Interviewer: The target is a glutaredoxin domain-containing protein from Rhodospirillales: MLVELYARKDCVFCGKVRAWFARHQIPYIEHTVSGVDDFARMQERLPGARSIPQVVIDDHLIGGLDTLLRYEGPLLERLKGPTPPLDAAPAASPSS

The starting nanobody, numbered sequentially, is: EVQLVESGGGLVQAGGSLRLSCVASGITLSPYHNAWYRQPPGNERDWVATILLDITDYADSVKGRFTVSRDNAKNTLYLQMNSLEPEDTATYYCWDHENGIWGQGTLVTVSS

Co-folded model of the target and the binder:
Amino acid sequence: MLVELYARKDCVFCGKVRAWFARHQIPYIEHTVSGVDDFARMQERLPGARSIPQVVIDDHLIGGLDTLLRYEGPLLERLKGPTPPLDAAPAASPSS
Amino acid sequence: EVQLVESGGGLVQAGGSLRLSCVASGITLSPYHNAWYRQPPGNERDWVATILLDITDYADSVKGRFTVSRDNAKNTLYLQMNSLEPEDTATYYCWDHENGIWGQGTLVTVSS
């Protein structure tokens, strides 16, 4: 699953979403929204997004902080999923 | 061009059932986050039901009577309404969260 966050650095609700992802150990890609041009680019992809933060899962808009909190249990089940069915412990670490 | 079109509304006796449909055209309906709202005569638009992924959620007033579902192959959102009551009388609207669009509405009238 690919998780994306549209957020601004100085946004309180964005910080709460980051904390939620961190608390539940959910990896994500952050898209910085720091002005009208960034906001317009977000809305070209996600016309329904009227504010930040916004969470996208597998290329589809989920919602903001309120959506995450309201549906926390079921969303966590899907984000963590069953143990990966393929080669769950790959030799993923020759990065040194 | 890009629109959501509701259908299936009409006049029904209390205790009856209706199934509403919302067909998207010019876009693909979001496979993740859709909702139904309703506007009773002379009142504001109230949330009825949400489908998020395969998670469903309902306003307390409709729990156990209404069921929201989505058929991605038909690009259609559904609302099955059972045990209808006069207070369910409203114009029903579908909402697609990702595209930020409303349907034009379908009127449901429940007579006592």

Designer: Every structure and effect described here comes from computational prediction, not measurement.

Interviewer: Binder Pro31 and Tyr32 in CDR1 both touch target His60, and Tyr32 also meets Ile57 and Ile62. Does Pro31Asp/Tyr32Phe leave binding unchanged?

Designer: No, predicted binding drops sharply. Asp31 still touches His60, but Phe32 only grazes it, and several contacts elsewhere disappear. Burying aspartate's charge or losing tyrosine's packing could be responsible.

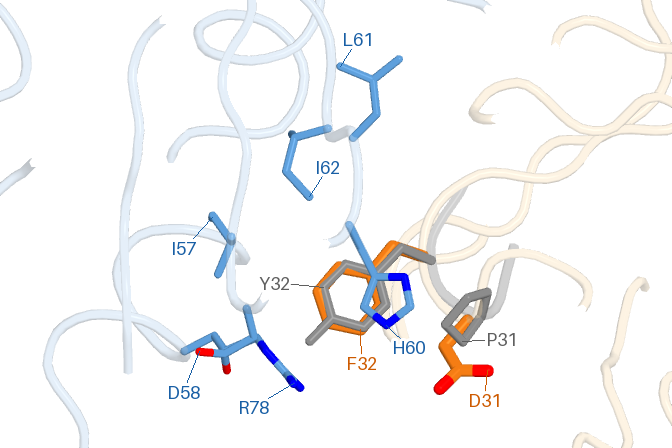
Pro31Asp/Tyr32Phe near target Ile57, His60 and Ile62, with old side chains gray, new ones orange and target residues blue. These views use one predicted model apiece and draw its polar contacts as dashes; the text goes by what most predictions agree on, which may be fewer bonds.

Interviewer: Binder Leu52 in CDR2 sits against target Ile62, Tyr71 and Leu75, while Gly100 in CDR3 skims Gly48 and Arg50. Does Leu52Trp/Gly100Asn favour binding or disfavour it?

Designer: It strongly disfavours predicted binding. No reliable pose emerges. Tryptophan may be too large for that hydrophobic patch, or the loop may need glycine's flexibility.

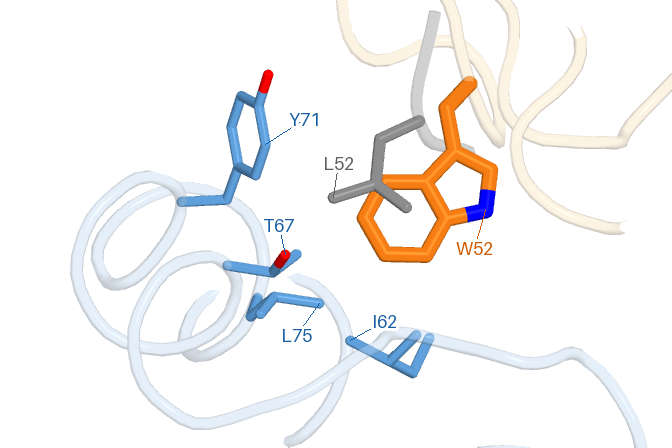
Leu52Trp near target Ile62, Tyr71 and Leu75.

Interviewer: Binder Asp57 forms a salt bridge with target Arg70 and a hydrogen bond with Tyr71. Binder Glu98 hydrogen-bonds to target His60 and the Gly48 and Leu61 backbones. How does Asp57Trp/Glu98Trp alter recognition?

Designer: Modelled recognition becomes much worse. The binder finds no convincing placement, plausibly because bulky rings cannot replace the carboxylates' polar interactions.

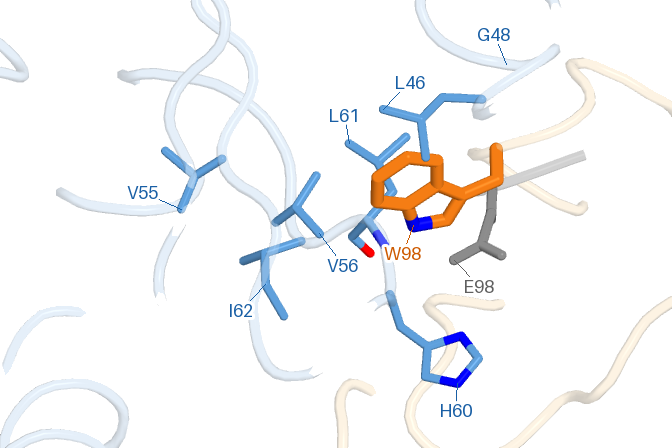
Glu98Trp, overlaid on the parent's pose, near target Gly48, His60 and Leu61.

Interviewer: Beside binder Leu52 on its hydrophobic patch, Leu53 touches target Arg78. True or false: Leu52Ile/Leu53Met weakens binding.

Designer: False, it is predicted to bind more strongly and becomes the parent. Ile52 keeps target Ile62 and Tyr71 but loses Leu75. Met53 reaches Ile62 as well as Arg78, so its longer, flexible chain may fill the space better, though either edit could contribute.

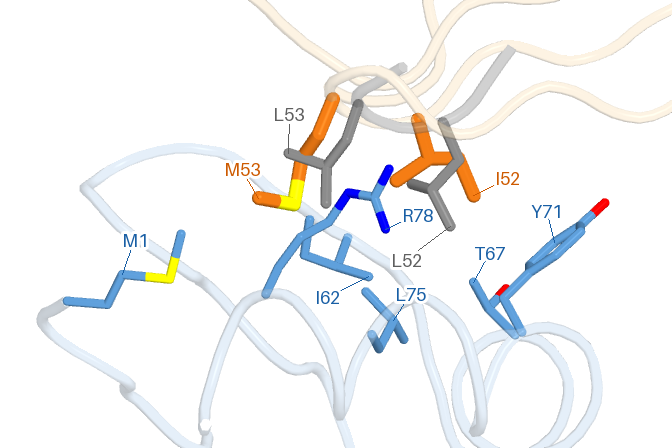
Leu52Ile/Leu53Met near target Ile62, Tyr71 and Arg78.

Interviewer: Binder His33 hydrogen-bonds to the backbone of target Ile62, His97 rests on target Leu61, and Glu98 now lies against Leu46 and Leu61. Which way does affinity move with His33Arg/His97Asn/Glu98Gln?

Designer: Steeply downward, in the prediction. Arg33 keeps its bond and adds one to target Thr67, and Gln98 bonds to the Gly48, Asp59 and Leu61 backbones. But both Asn97 and Gln98 lose close packing, which extra hydrogen bonds may not repay.

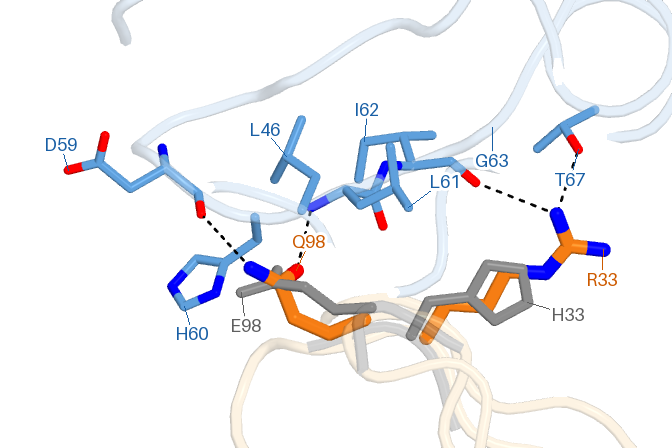
His33Arg and Glu98Gln near target Asp59, Leu61, Ile62 and Thr67.

Interviewer: Binder Met53 spans target Ile62 and Arg78, and Glu98 pairs its backbone with target Gly48. Is Met53Trp/Glu98Pro stronger or weaker than the parent?

Designer: Much weaker, as modelled. There is no trustworthy pose. Proline lacks an amide hydrogen and restricts the backbone, which could disrupt that pairing; tryptophan might also crowd its neighbours.

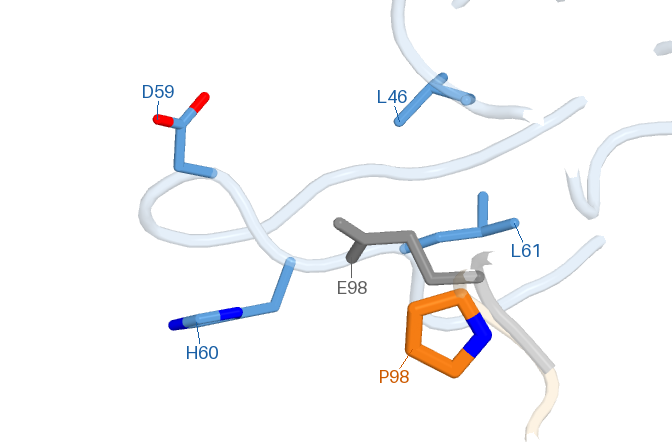
Glu98Pro near target Leu46, His60 and Leu61.

Interviewer: Binder Pro31 touches target His60, and Asn99 brushes Pro47 and Gly48. Does Pro31Tyr/Asn99Gln leave binding unchanged?

Designer: Yes, predicted binding is about the same, and the parent stays. Gln99 settles against target Pro47, while Tyr31 makes no lasting contact and Met53 loses target Ile62. Gains and losses may cancel.

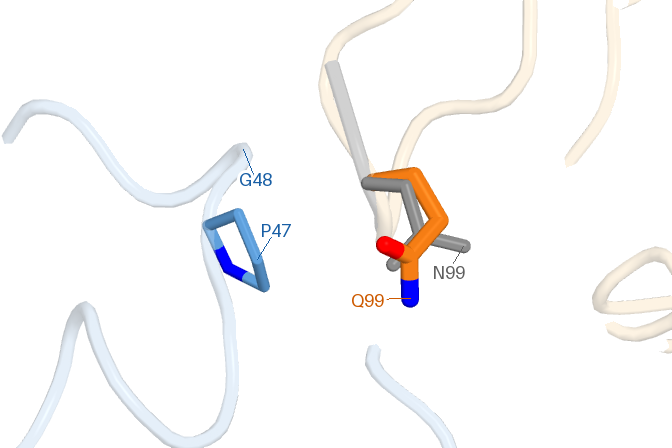
Asn99Gln near target Pro47 and Gly48.

Interviewer: Does Pro31Thr/His33Trp favour or disfavour binding, given that these binder positions touch target His60 and bond to the Ile62 backbone, respectively?

Designer: The prediction disfavours it heavily. Trp33 lies against target Ile62 and Thr67 without the hydrogen bond, and Thr31 hardly reaches His60. Binder Ile52 and Met53 both lose Ile62, suggesting that the large ring displaces them.

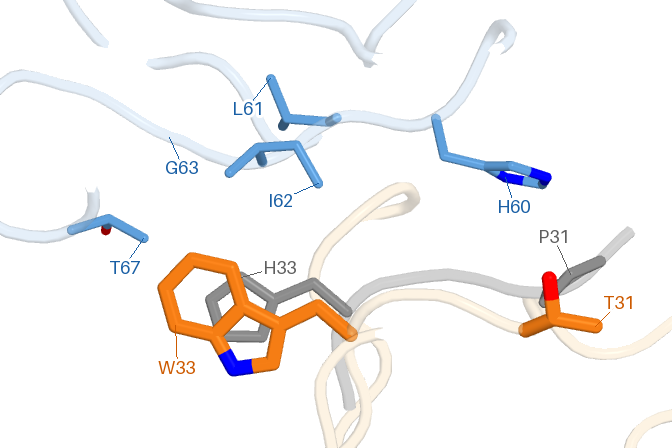
Pro31Thr/His33Trp near target His60, Ile62 and Thr67.

Interviewer: Binder Pro31 meets target His60, which Tyr32 now only grazes. Binder Ile55 covers target Pro74, Leu75 and Arg78. What does Pro31Ala/Tyr32Asp/Ile55Ser do to recognition?

Designer: Computed recognition deteriorates badly. The pose is too uncertain to read. Small, polar serine probably covers that helix poorly, but the CDR1 edits could matter too.

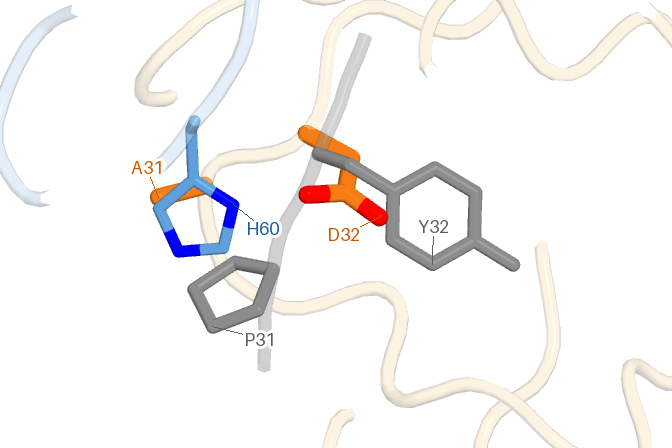
Pro31Ala and Tyr32Asp near target His60.

Interviewer: Binder Asn34 has no consistent target contact, while Met53 touches target Ile62 and Arg78. True or false: Asn34Pro/Met53Leu weakens binding.

Designer: True, it is expected to be far weaker. Leu53 trades Ile62 for Leu75, and binder Ile55 loses target Leu75 and Arg78. Pro34 makes no steady contact either, but could distort the nanobody's own backbone.

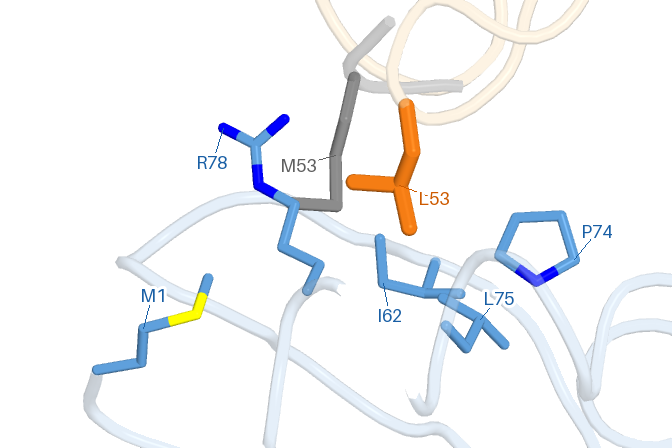
Met53Leu near target Ile62, Leu75 and Arg78.

Interviewer: Binder Ile55 sits on target Pro74, Leu75 and Arg78, and His97 on Leu61. Where does affinity go with Ile55Phe/His97Phe?

Designer: Predicted affinity goes down. Phe97 extends to target Ile62 and Gly63, but Phe55 shifts to Tyr71 and Pro74, leaving Leu75 and Arg78. A flat ring may fit that helix less well than branched isoleucine.

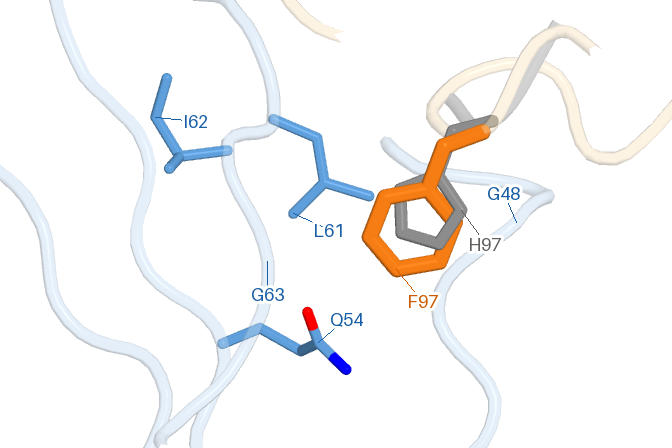
His97Phe near target Leu61, Ile62 and Gly63.

Interviewer: Binder Ser30 has no regular partner, and His97 touches target Leu61. Is Ser30Arg/His97Tyr a stronger binder or a weaker one?

Designer: A far weaker one, by prediction. Arg30 takes over target His60 from Pro31. Tyr97 adds target Ile62, Gly63 and a hydrogen bond to Gln54, but binder Glu98 loses Leu46 and its bond to the Leu61 backbone. The new contacts may come at the expense of better ones.

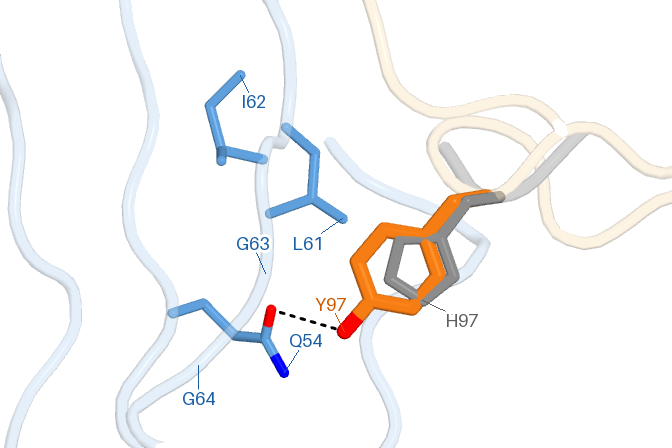
His97Tyr near target Gln54, Leu61 and Gly63.

Interviewer: Binder Tyr32 skims target His60, His97 rests on Leu61, and Asn99 brushes Pro47 and Gly48. Does Tyr32Ser/His97Leu/Asn99Met leave binding unchanged?

Designer: No, predicted binding goes up, and this becomes the parent. Leu97 keeps target Leu61, Met99 lies against Pro47, and Ser32 only brushes His60 and Leu61. Aliphatic side chains plausibly suit that nonpolar leucine and proline, though no single edit can take the credit.

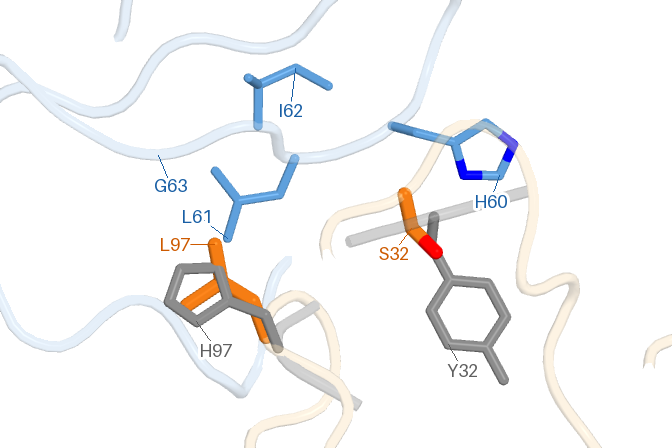
Tyr32Ser and His97Leu near target His60 and Leu61.

Interviewer: Binder Ile55 still covers target Pro74, Leu75 and Arg78, and Glu98 bonds to Gly48, His60 and Leu61. Does Ile55Tyr/Glu98Phe favour binding?

Designer: It greatly disfavours modelled binding. Tyr55 shifts to target Tyr71 and Pro74, as phenylalanine did. Phe98 touches Leu46 and Pro47 and keeps the Gly48 backbone bond, but loses His60 and Leu61. Those losses seem to outweigh contacts gained elsewhere.

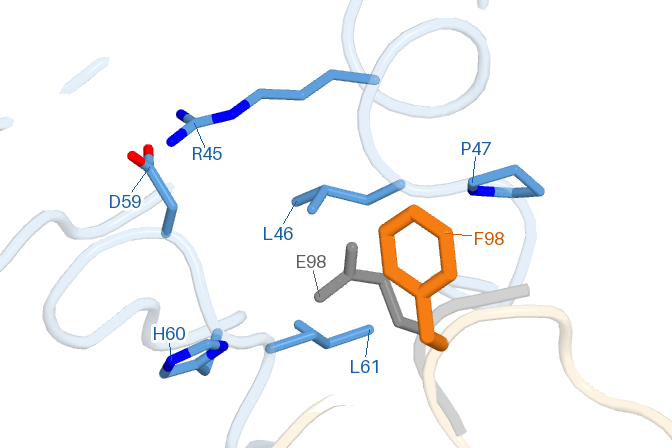
Glu98Phe near target Leu46, Pro47, His60 and Leu61.

Interviewer: Binder Ser32 grazes target His60 and Leu61, and Met53 touches Met1, Ile62 and Arg78. How does Ser32Arg/Met53Tyr change recognition?

Designer: Predicted recognition improves, making this the parent. Tyr53 spans target Ile62, Leu75 and Arg78, and binder Thr50 gains Tyr71, while Arg32 scarcely touches His60. The ring may bridge strand and helix well enough to offset losses, including binder Asp54's salt bridge to Arg78, but its effect is not isolated.

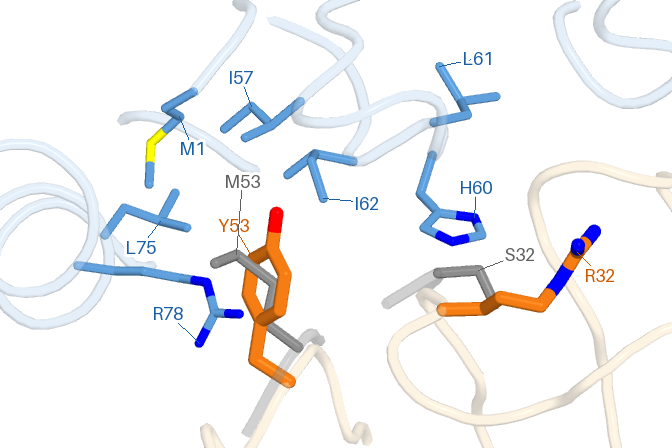
Ser32Arg/Met53Tyr near target His60, Ile62, Leu75 and Arg78.

Interviewer: Binder Tyr53 spans those three target residues, and Leu97 sits on target Leu61. True or false: Tyr53Val/Leu97Thr weakens binding.

Designer: True, it is predicted to be much weaker. Val53 retains only target Arg78, and Thr97 makes just glancing contact with Gly48 and Leu61. Both side chains seem too short to cover their hydrophobic partners.

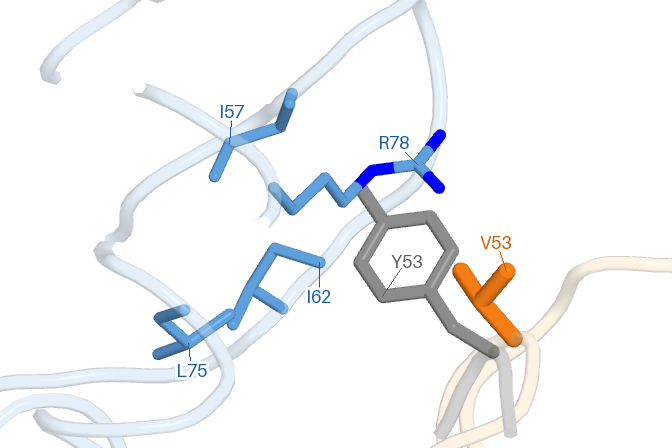
Tyr53Val near target Ile62, Leu75 and Arg78.

Interviewer: Which design is best overall?

Designer: The one carrying Tyr32Arg/Leu52Ile/Leu53Tyr/His97Leu/Asn99Met relative to the start. It has a confidently modelled interface and far better predicted binding: EVQLVESGGGLVQAGGSLRLSCVASGITLSPRHNAWYRQPPGNERDWVATIIYDITDYADSVKGRFTVSRDNAKNTLYLQMNSLEPEDTATYYCWDLEMGIWGQGTLVTVSS

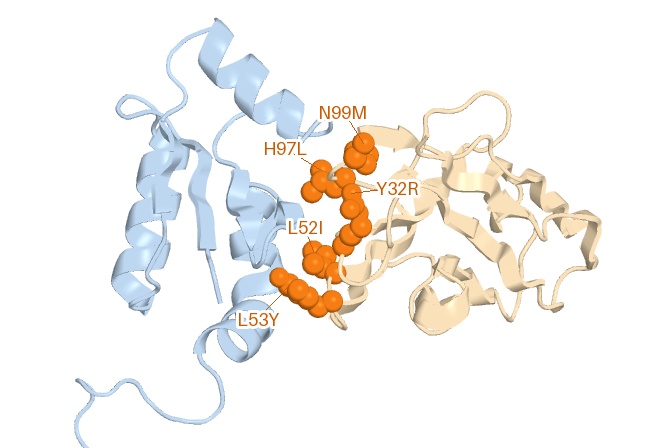
The final complex, with the target pale blue, the binder pale orange and changed side chains as orange spheres.

Interviewer: What does this target want from a binder?

Designer: The predictions favour hydrophobic cover over target Ile62, Tyr71, Pro74 and Leu75, supplied by binder Thr50, Ile52, Tyr53 and Ile55, with position 53 long enough to span Ile62 and Arg78. In CDR3, they favour aliphatic Leu97 on target Leu61 and Met99 on Pro47.

They also favour keeping the binder's polar anchors: His33 to the target Ile62 backbone, Asp57 to Arg70 and Tyr71, and Glu98 to the Gly48 and Leu61 backbones. Binder Pro31 touches target His60 but seems replaceable by tyrosine, and position 32 needs no ring.

The predictions argue against replacing Glu98, against tryptophan at binder positions 33, 52, 53 or 57, against phenylalanine or tyrosine at 55 or 97, and against short polar residues at either. Since every variant combines edits, these preferences remain inferences.